# A nanobody against a PemK/MazF family toxin

The target was a type II toxin-antitoxin system PemK/MazF family toxin from Chloroflexota.

Target sequence: MPSTTIYKQGDILLVPFPYTDQSAIKRRPAVVLSSETYNRLHPDIILAPITSQITNRPDEVSLVDWQTAGLLKPGVVKPILSSFDATLVRRQLGKLSANDLQAVRAMFAQILDLNP

Starting nanobody: QVQLVESGGGSVQAGGSLRLSCAASGTTSNIDRMGWFRQAPGKEREGVAALYLDDGYTYYADSVKGRFTVSLDNAKNTVYLQMNSLKPEDTALYYCAAIVKRVDSSGYRNFELYWGQGTQVTVSA

Folding the sequences together gives this model.
């Protein structure tokens, strides 16, 4: 059974990412993209990672409201989707502002060719 | 409501050390984590370190990792920042911050960010 915690799209979670050297597990912030309905019904949640490396690539979203979202540095949502068992979530850092979530949704809709 | 009062700032030569303190008061039972941000002149505010009150987990910016240590005195609701091997680049106004987690009647989590007024740290070459 999944945890009693149900995450919503836009929640920012601290999750483990494997390192290539395998000597350490690096925790990274990531944003929940899967719907609340999906998250209730499945042990996994679908996340996109957030990095502090700021770029001007059109397929990334630089977060405007990163401080109120609970981040320590400006962050960029990468165009990467990963599925994680919800029990691996270290903690919730916060959630995206409405404007930042809208930008992330638009980016993924474009990348995945999801028309309204 | 949470009030944060910083202390311990000052001037020090490069290579020196300082210890900042941040005492929390008011409705402190819901504080999820406490930490430190800094802002140098003409730059954006950046996170430095954070400590989670439930289990003591700590998080550090890469620029300070190995030099700064955040710690908690639970009895006093006071978080400390021990700053060693200080560099001129560490010169900034340092702000204590607290994030309060509230669970609403539907079980959803909300987060609020509170700031102190800041304490100046100046590191001379």
């Amino acid at each position: 059974m999944p945890s009693t915690t149900i995450y919503k799209q836009g929640d920012i979670l601290l999750v483990p990412f494997p390192y290539t050297d395998q000597s350490a597990i690096k925790r990274r912030p990531a944003v929940v993209l899967s719907s609340e309905t999906y998250n209730r019904l499945h042990p996994d949640i679908i996340l996109a990672p957030i990095t502090s490396q700021i770029t001007n690539r059109p397929d990334e979203v630089s977060l405007v409201d990163w401080q109120t979202a609970g981040l320590l540095k400006p962050g960029v949502v990468k165009p990467i989707l990963s599925s994680f068992d919800a029990t691996l979530v270290r903690r919730q850092l916060g959630k995206l502002s409405a404007n930042d979530l809208q930008a992330v949704r638009a980016m993924f809709a474009q990348i995945l060719d999801l028309n309204p | 409501q949470v009030q944060l009062v910083e202390s311990g700032g000052g001037s020090v030569q490069a290579g020196g050390s300082l210890r900042l303190s941040c005492a929390a008061s008011g409705t402190t039972s819901n504080i999820d984590r406490m930490g430190w941000f800094r802002q140098a002149p003409g730059k954006e505010r950046e996170g430095v370190a954070a400590l989670y009150l439930d289990d003591g987990y700590t998080y550090y910016a890469d620029s300070v990792k190995g030099r700064f240590t955040v710690s908690l005195d639970n009895a006093k609701n006071t978080v400390y920042l021990q700053m060693n091997s200080l560099k001129p680049e560490d010169t900034a106004l340092y702000y204590c911050a607290a994030i309060v987690k509230r669970v609403d009647s539907s079980g959803y989590r909300n987060f609020e960010l509170y700031w102190g007024q800041g304490t100046q740290v100046t590191v001379s070459a």

All structures and effects described here came from computational prediction, and none was confirmed by experiment.

## The three CDR loops

The first variant changed the binder's Arg33 (numbered sequentially along the chain) to Ser. This CDR1 arginine hydrogen-bonded to the backbone of the target's Gly70 and Leu93 and packed against Leu93. The variant's predicted affinity sank below that of the running best, at this point the starting design. No reliable binding pose emerged, and serine was probably too short to reach those backbone atoms.

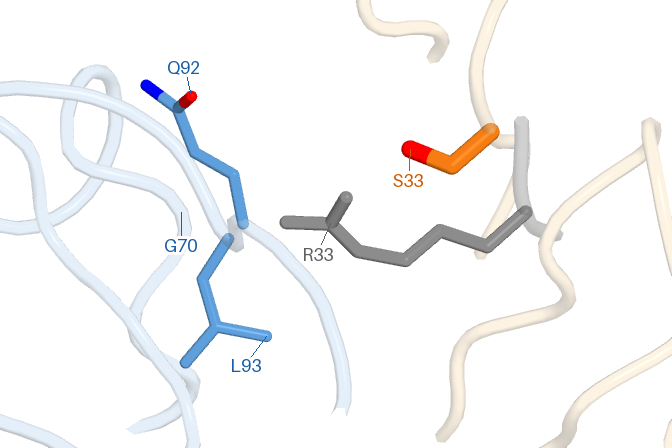
Arg33 to Ser beside Gly70, Gln92 and Leu93, with the old side chain gray, the new one orange and the target's residues blue. Here and below, any dashes link polar atoms that lie close in one sampled model; the discussion ignores those that don't recur across predictions.

The next mutation was Tyr52 to Ile in CDR2, where the tyrosine lay against the target's Arg91. So edited, the binder was predicted to bind less strongly, and its placement became uncertain. An aromatic face can attract an arginine's positive charge, which a branched hydrocarbon probably could not do.

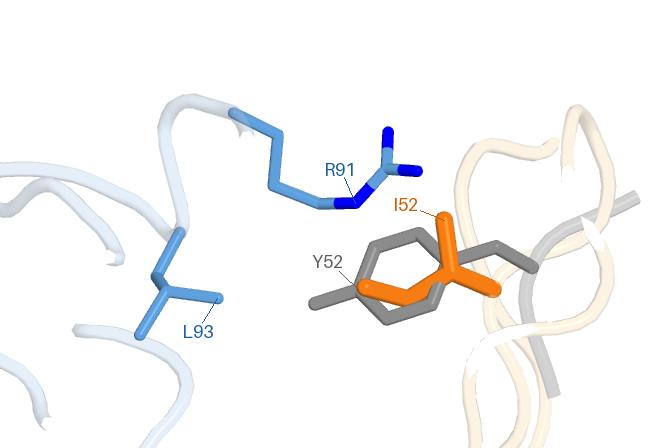
Tyr52 to Ile, with the target's Arg91 and Leu93.

Nearby in CDR2, Asp55 formed salt bridges with the target's Arg90 and Arg91. With Asp55 changed to Tyr, predicted binding was compromised. There was no dependable structure to inspect, but removing a negative charge from beside these arginines was a plausible cause.

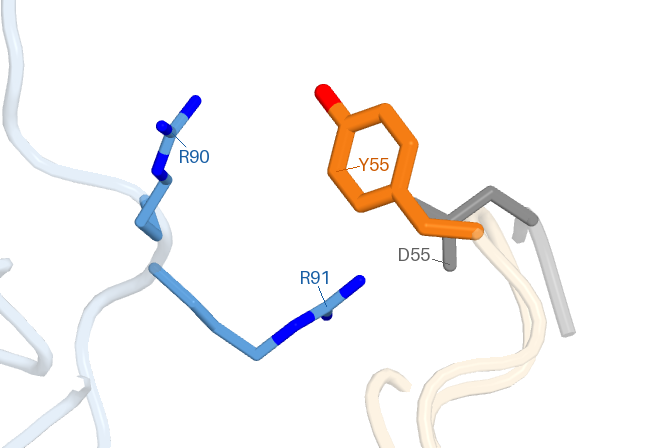
Asp55 to Tyr, with the target's Arg90 and Arg91.

In CDR3, Arg109 packed against the target's Tyr7, formed a salt bridge with Asp11 and hydrogen-bonded to Gln92. Given Arg109 to Trp, the variant was expected to fall short of the running best. It found no convincing pose, perhaps because the bulky double ring gave up arginine's contacts without fitting well enough to make its own.

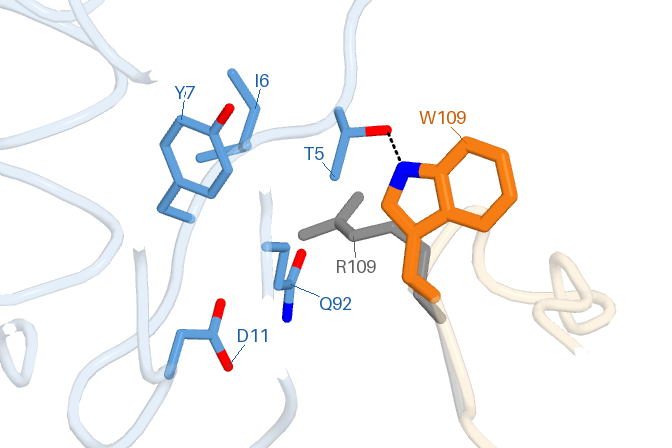
Arg109 to Trp, with the target's Thr5, Tyr7, Asp11 and Gln92.

## Around the target's Arg91 to Gly94

Another variant changed Tyr52 to Arg, replacing the ring that rested on the target's Arg91. This probably left the binder binding less tightly, according to the prediction. The complex was poorly defined, and repulsion between the new positive charge and Arg91 was a likely reason.

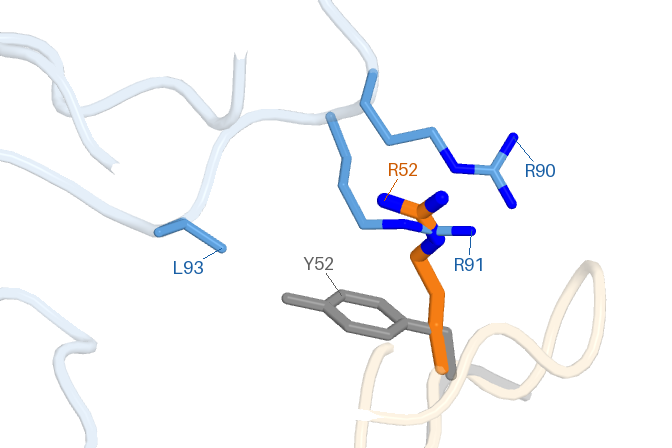
Tyr52 to Arg, laid onto the earlier design's pose, with the target's Arg90, Arg91 and Leu93.

The CDR3 mutation Phe111 to Met replaced a ring that packed against the target's Gln92 and Gly94. The variant's computed affinity dropped below the running best, and its orientation on the target was unresolved. Glycine leaves a strand's backbone exposed, and a flat ring may have covered that surface better than a flexible methionine.

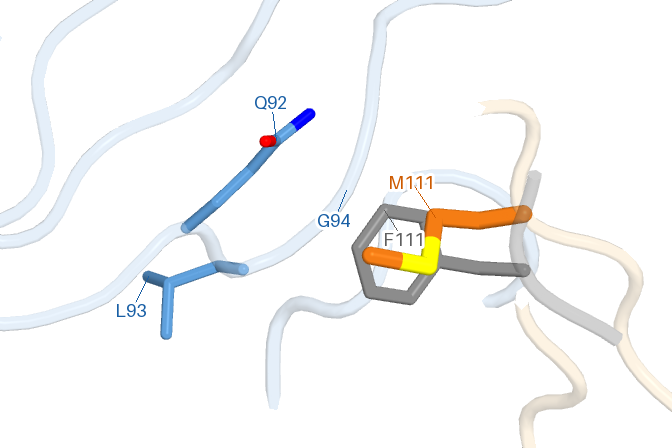
Phe111 to Met, with the target's Gln92, Leu93 and Gly94.

Tyr52 to Asn put a small amide in place of the ring against the target's Arg91. This binder was expected to bind less strongly. It had no trustworthy pose, which suggested that polarity alone could not replace the ring.

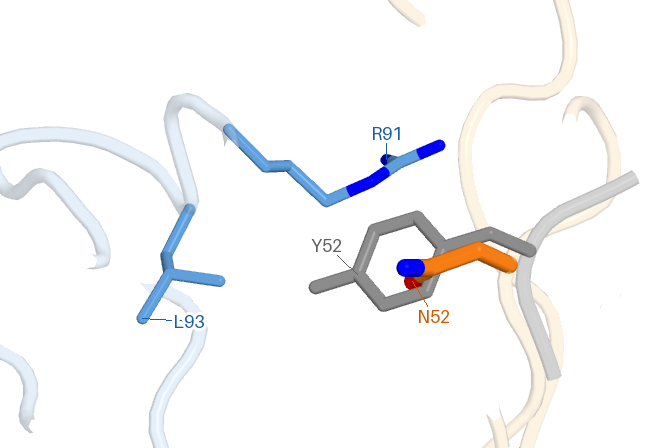
Tyr52 to Asn, with the target's Arg91 and Leu93.

With Tyr52 changed to Glu, an acid took the ring's place beside the target's Arg91. Predicted binding was about the same, and the running best kept its tyrosine. Glu52 still packed against Arg91 and added a salt bridge to it. The binder's Asp32 also paired with Arg91, while Asp55 lost that pairing. Charge attraction apparently made up for the ring, but the acids may have been competing for the same arginine.

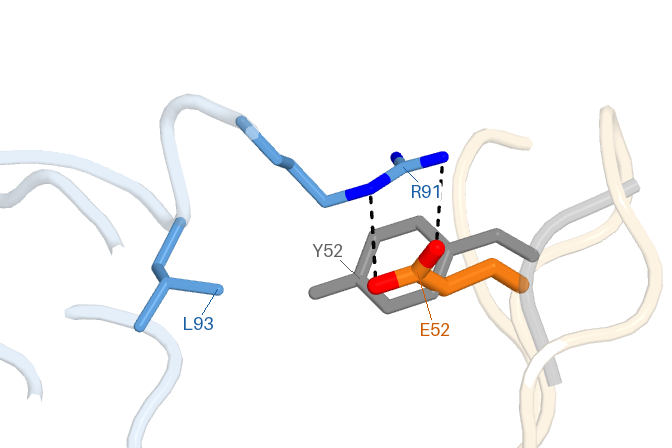
Tyr52 to Glu, with the target's Arg91 and Leu93.

Tyr52 to Ser kept a hydroxyl but removed the ring that touched the target's Arg91. The variant was expected to fall short of the running best, and it could not be placed with confidence. Taken together, the variants at this position suggested that Arg91 needed either an aromatic face or a negative charge opposite it.

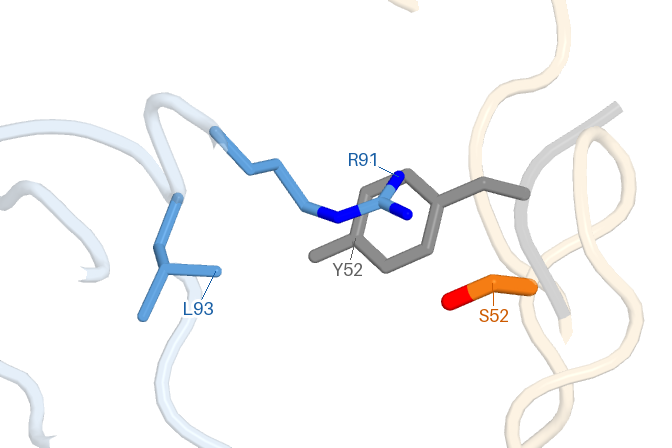
Tyr52 to Ser, with the target's Arg91 and Leu93.

Back in CDR1, Arg33 to Tyr replaced the side chain that bonded to the backbone of the target's Gly70 and Leu93. The mutation was predicted to leave the binder binding less tightly. No clear pose was found. Tyrosine is large, but its stiff ring and lone hydroxyl probably could not reproduce arginine's flexible reach and multiple hydrogen-bond donors.

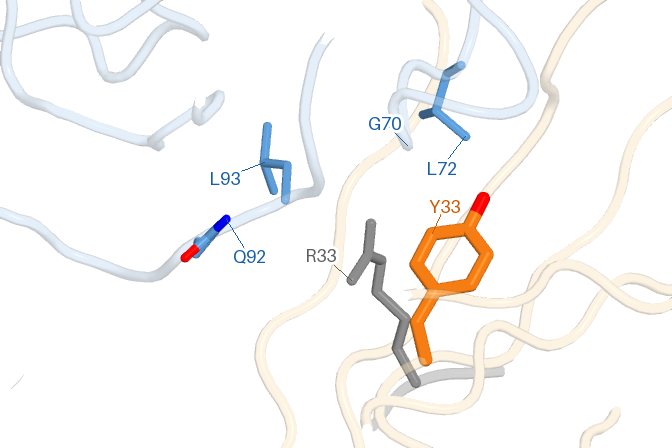
Arg33 to Tyr, with the target's Gly70, Leu72, Gln92 and Leu93.

## Along CDR3

Leu113 to Val shortened a side chain that packed against Gln67, in a helix of the target. The variant's modelled affinity fell below the running best, and its binding geometry was uncertain. Valine branches closer to the backbone and may not have reached the helix.

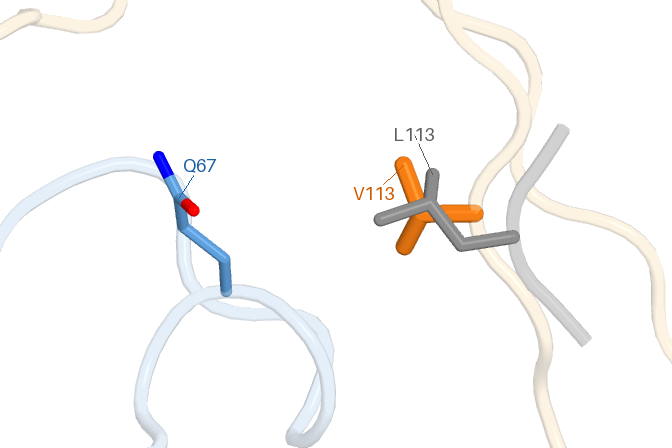
Leu113 to Val, with the target's Gln67.

The next mutation was Ile99 to Arg, where isoleucine only grazed the target's Gly70. With this change, the binder was predicted to bind more strongly, and it became the running best. Arg99 hydrogen-bonded to the backbone of the target's Leu93, while the binder's Arg33 gave up its own bond there. A longer, polar side chain apparently made better use of the position, although a handover of this kind did not fully explain the gain.

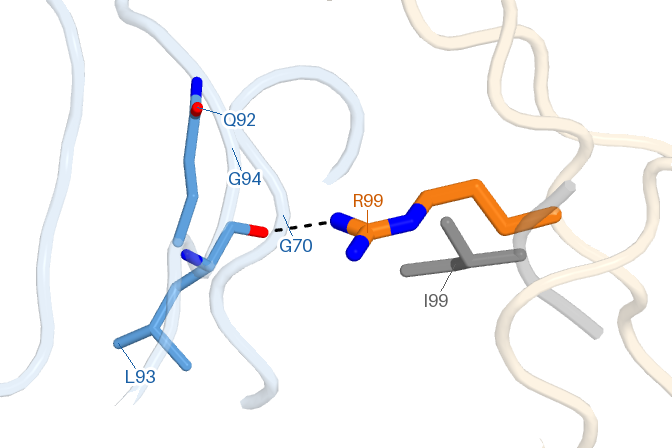
Ile99 to Arg, with the target's Gly70, Gln92, Leu93 and Gly94.

In the design carrying Arg99, Arg109 hydrogen-bonded to the target's Thr5 and packed against Thr5 and Gln92. With Arg109 changed to Tyr, predicted binding was greatly improved, and this variant became the running best. Tyr109 packed against the target's Lys95 and made a backbone hydrogen bond to it.

Contacts shifted elsewhere too. The binder's Tyr52 gained packing and a hydrogen bond to the backbone at the target's Leu93, and its Tyr57 came to rest on Arg90. The binder's Phe37, Asp55 and Tyr108 lost their contacts with the target's Leu72, Arg90 and Lys8, respectively. The benefit therefore probably came from a resettling of the whole interface. Tyrosine's smaller ring may have fitted where tryptophan's had not, though tryptophan was tried before Arg99 was present.

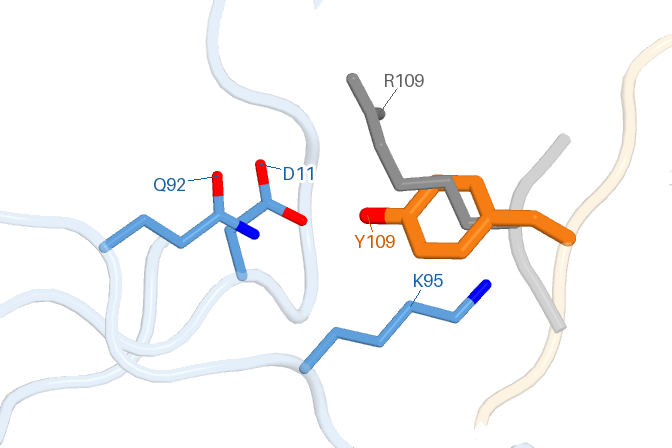
Arg109 to Tyr, with the old binder laid onto the new pose and the target's Asp11, Gln92 and Lys95.

## The far strand of CDR2

In the design carrying Arg99 and Tyr109, the binder's Tyr59 packed against the target's Leu14, Leu72 and Leu93. Given Tyr59 to Ile, the variant was expected to surpass the running best, and the mutation was carried forward. Ile59 kept only the contact with Leu72, so the contacts did not explain the improvement. A compact hydrocarbon may have suited this leucine patch better than a large ring with a polar tip.

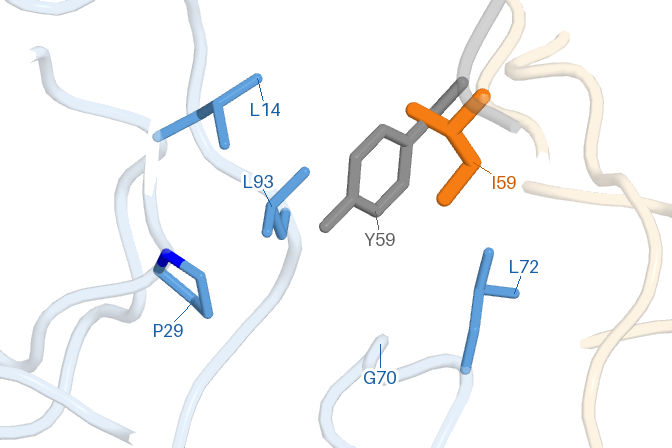
Tyr59 to Ile, with the target's Leu14, Pro29, Gly70, Leu72 and Leu93.

The neighboring Tyr57 packed against the target's Leu14, Arg90 and Arg91. Tyr57 to Glu was predicted to leave the binder binding far less tightly, so the tyrosine stayed. Glu57 formed salt bridges with the target's Arg27, Arg90 and Arg91, but the ring's packing was gone. The binder also lost Arg33's packing on Gly70, Phe37's on Trp66 and Tyr52's hydrogen bond to Leu93.

Meanwhile, the Phe37, Asp55 and Tyr108 contacts that had disappeared with Arg109 to Tyr came back. This suggested that the binder had slipped toward its earlier arrangement, and that exposed salt bridges were a poor exchange for the ring that had held it in place.

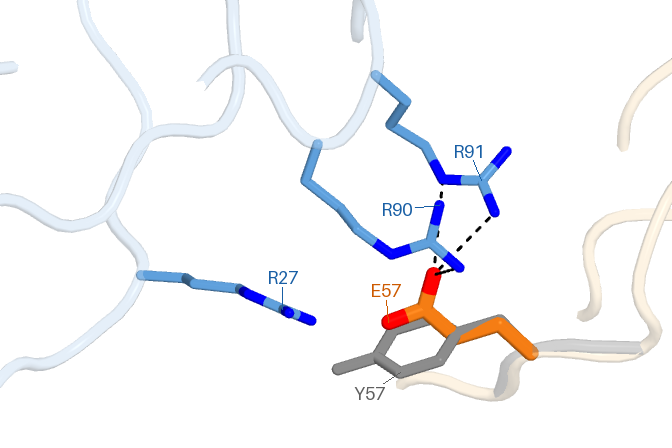
Tyr57 to Glu, with the old binder laid onto the new pose and the target's Arg27, Arg90 and Arg91.

## The tip and base of CDR3

Gly107 to Lys added a side chain at a binder position with no consistent target contact. The variant's predicted affinity sank below the running best. Lysine made no lasting contact either, leaving the result unexplained by the interface, though the loop may have needed glycine's flexibility.

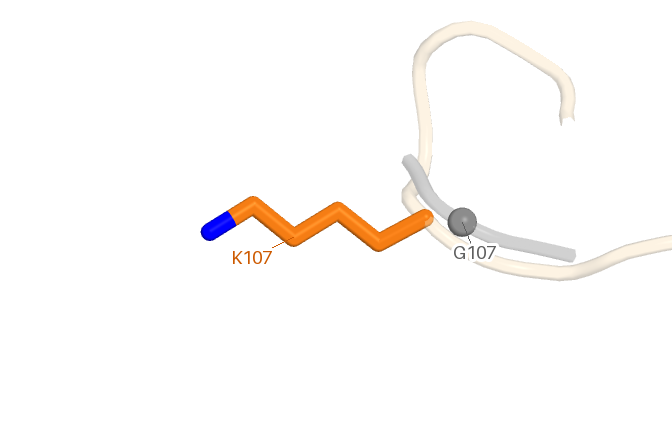
Gly107 to Lys, with no target residue close enough to be drawn.

In the running best, Arg99 hydrogen-bonded to the backbone of the target's Thr68 and Leu93. With Arg99 changed to Gln, the binder was expected to bind far less strongly. Gln99 kept the bond to Leu93 but lost the one to Thr68. The shorter, neutral amide probably could not span the gap between helix and strand as arginine did.

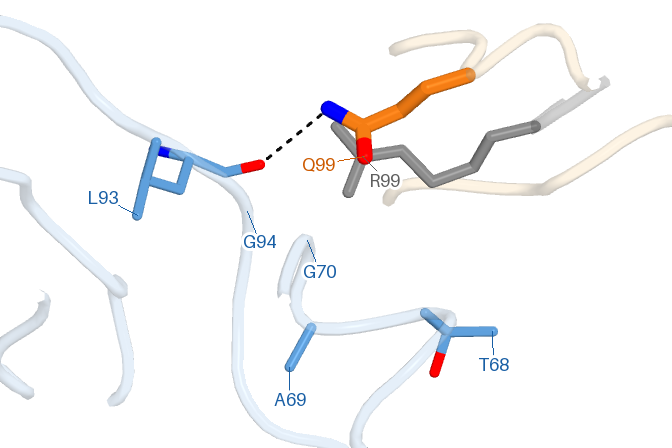
Arg99 to Gln, with the target's Thr68, Ala69, Gly70, Leu93 and Gly94.

## The interface as a whole

The best design overall carried Ile99 to Arg, Arg109 to Tyr and Tyr59 to Ile. It was predicted to bind far better than the starting nanobody, with moderate confidence in the modelled interface.

Final nanobody: QVQLVESGGGSVQAGGSLRLSCAASGTTSNIDRMGWFRQAPGKEREGVAALYLDDGYTIYADSVKGRFTVSLDNAKNTVYLQMNSLKPEDTALYYCAARVKRVDSSGYYNFELYWGQGTQVTVSA

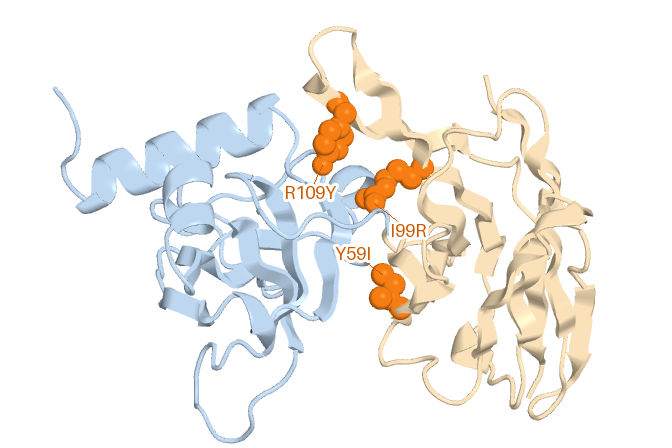
The final complex, with the target pale blue, the binder pale orange and the side chains that differ from the start shown as orange spheres.

The predictions favored a binder that covered the target's strand from Arg90 to Lys95 together with the helix and loop from Trp66 to Leu72. They favored arginines at binder positions 33 and 99, long enough to reach the target's backbone at Gly70, Thr68 and Leu93. Around the target's Arg90 and Arg91, they favored a mixture of rings and acids: tyrosine at binder positions 52 and 57 and aspartate at 55, with Asp54 also pairing with Arg91. Glutamate was tolerated at 52 in the starting design.

Elsewhere, the preferred binder residues were Tyr109 and Phe111 against the target's Gly94 and Lys95 region, Ile59 against Leu72, and Leu113 against the helix. The framework's Phe37, Gly47 and Trp115 also made contacts but were never varied.

The predictions argued against shortening either arginine, putting a positive or a small neutral residue at 52, or removing the charge at 55. They also disfavored trading the Tyr57 ring for salt bridges, and placing tyrosine at 33, lysine at 107, tryptophan at 109, methionine at 111 or valine at 113.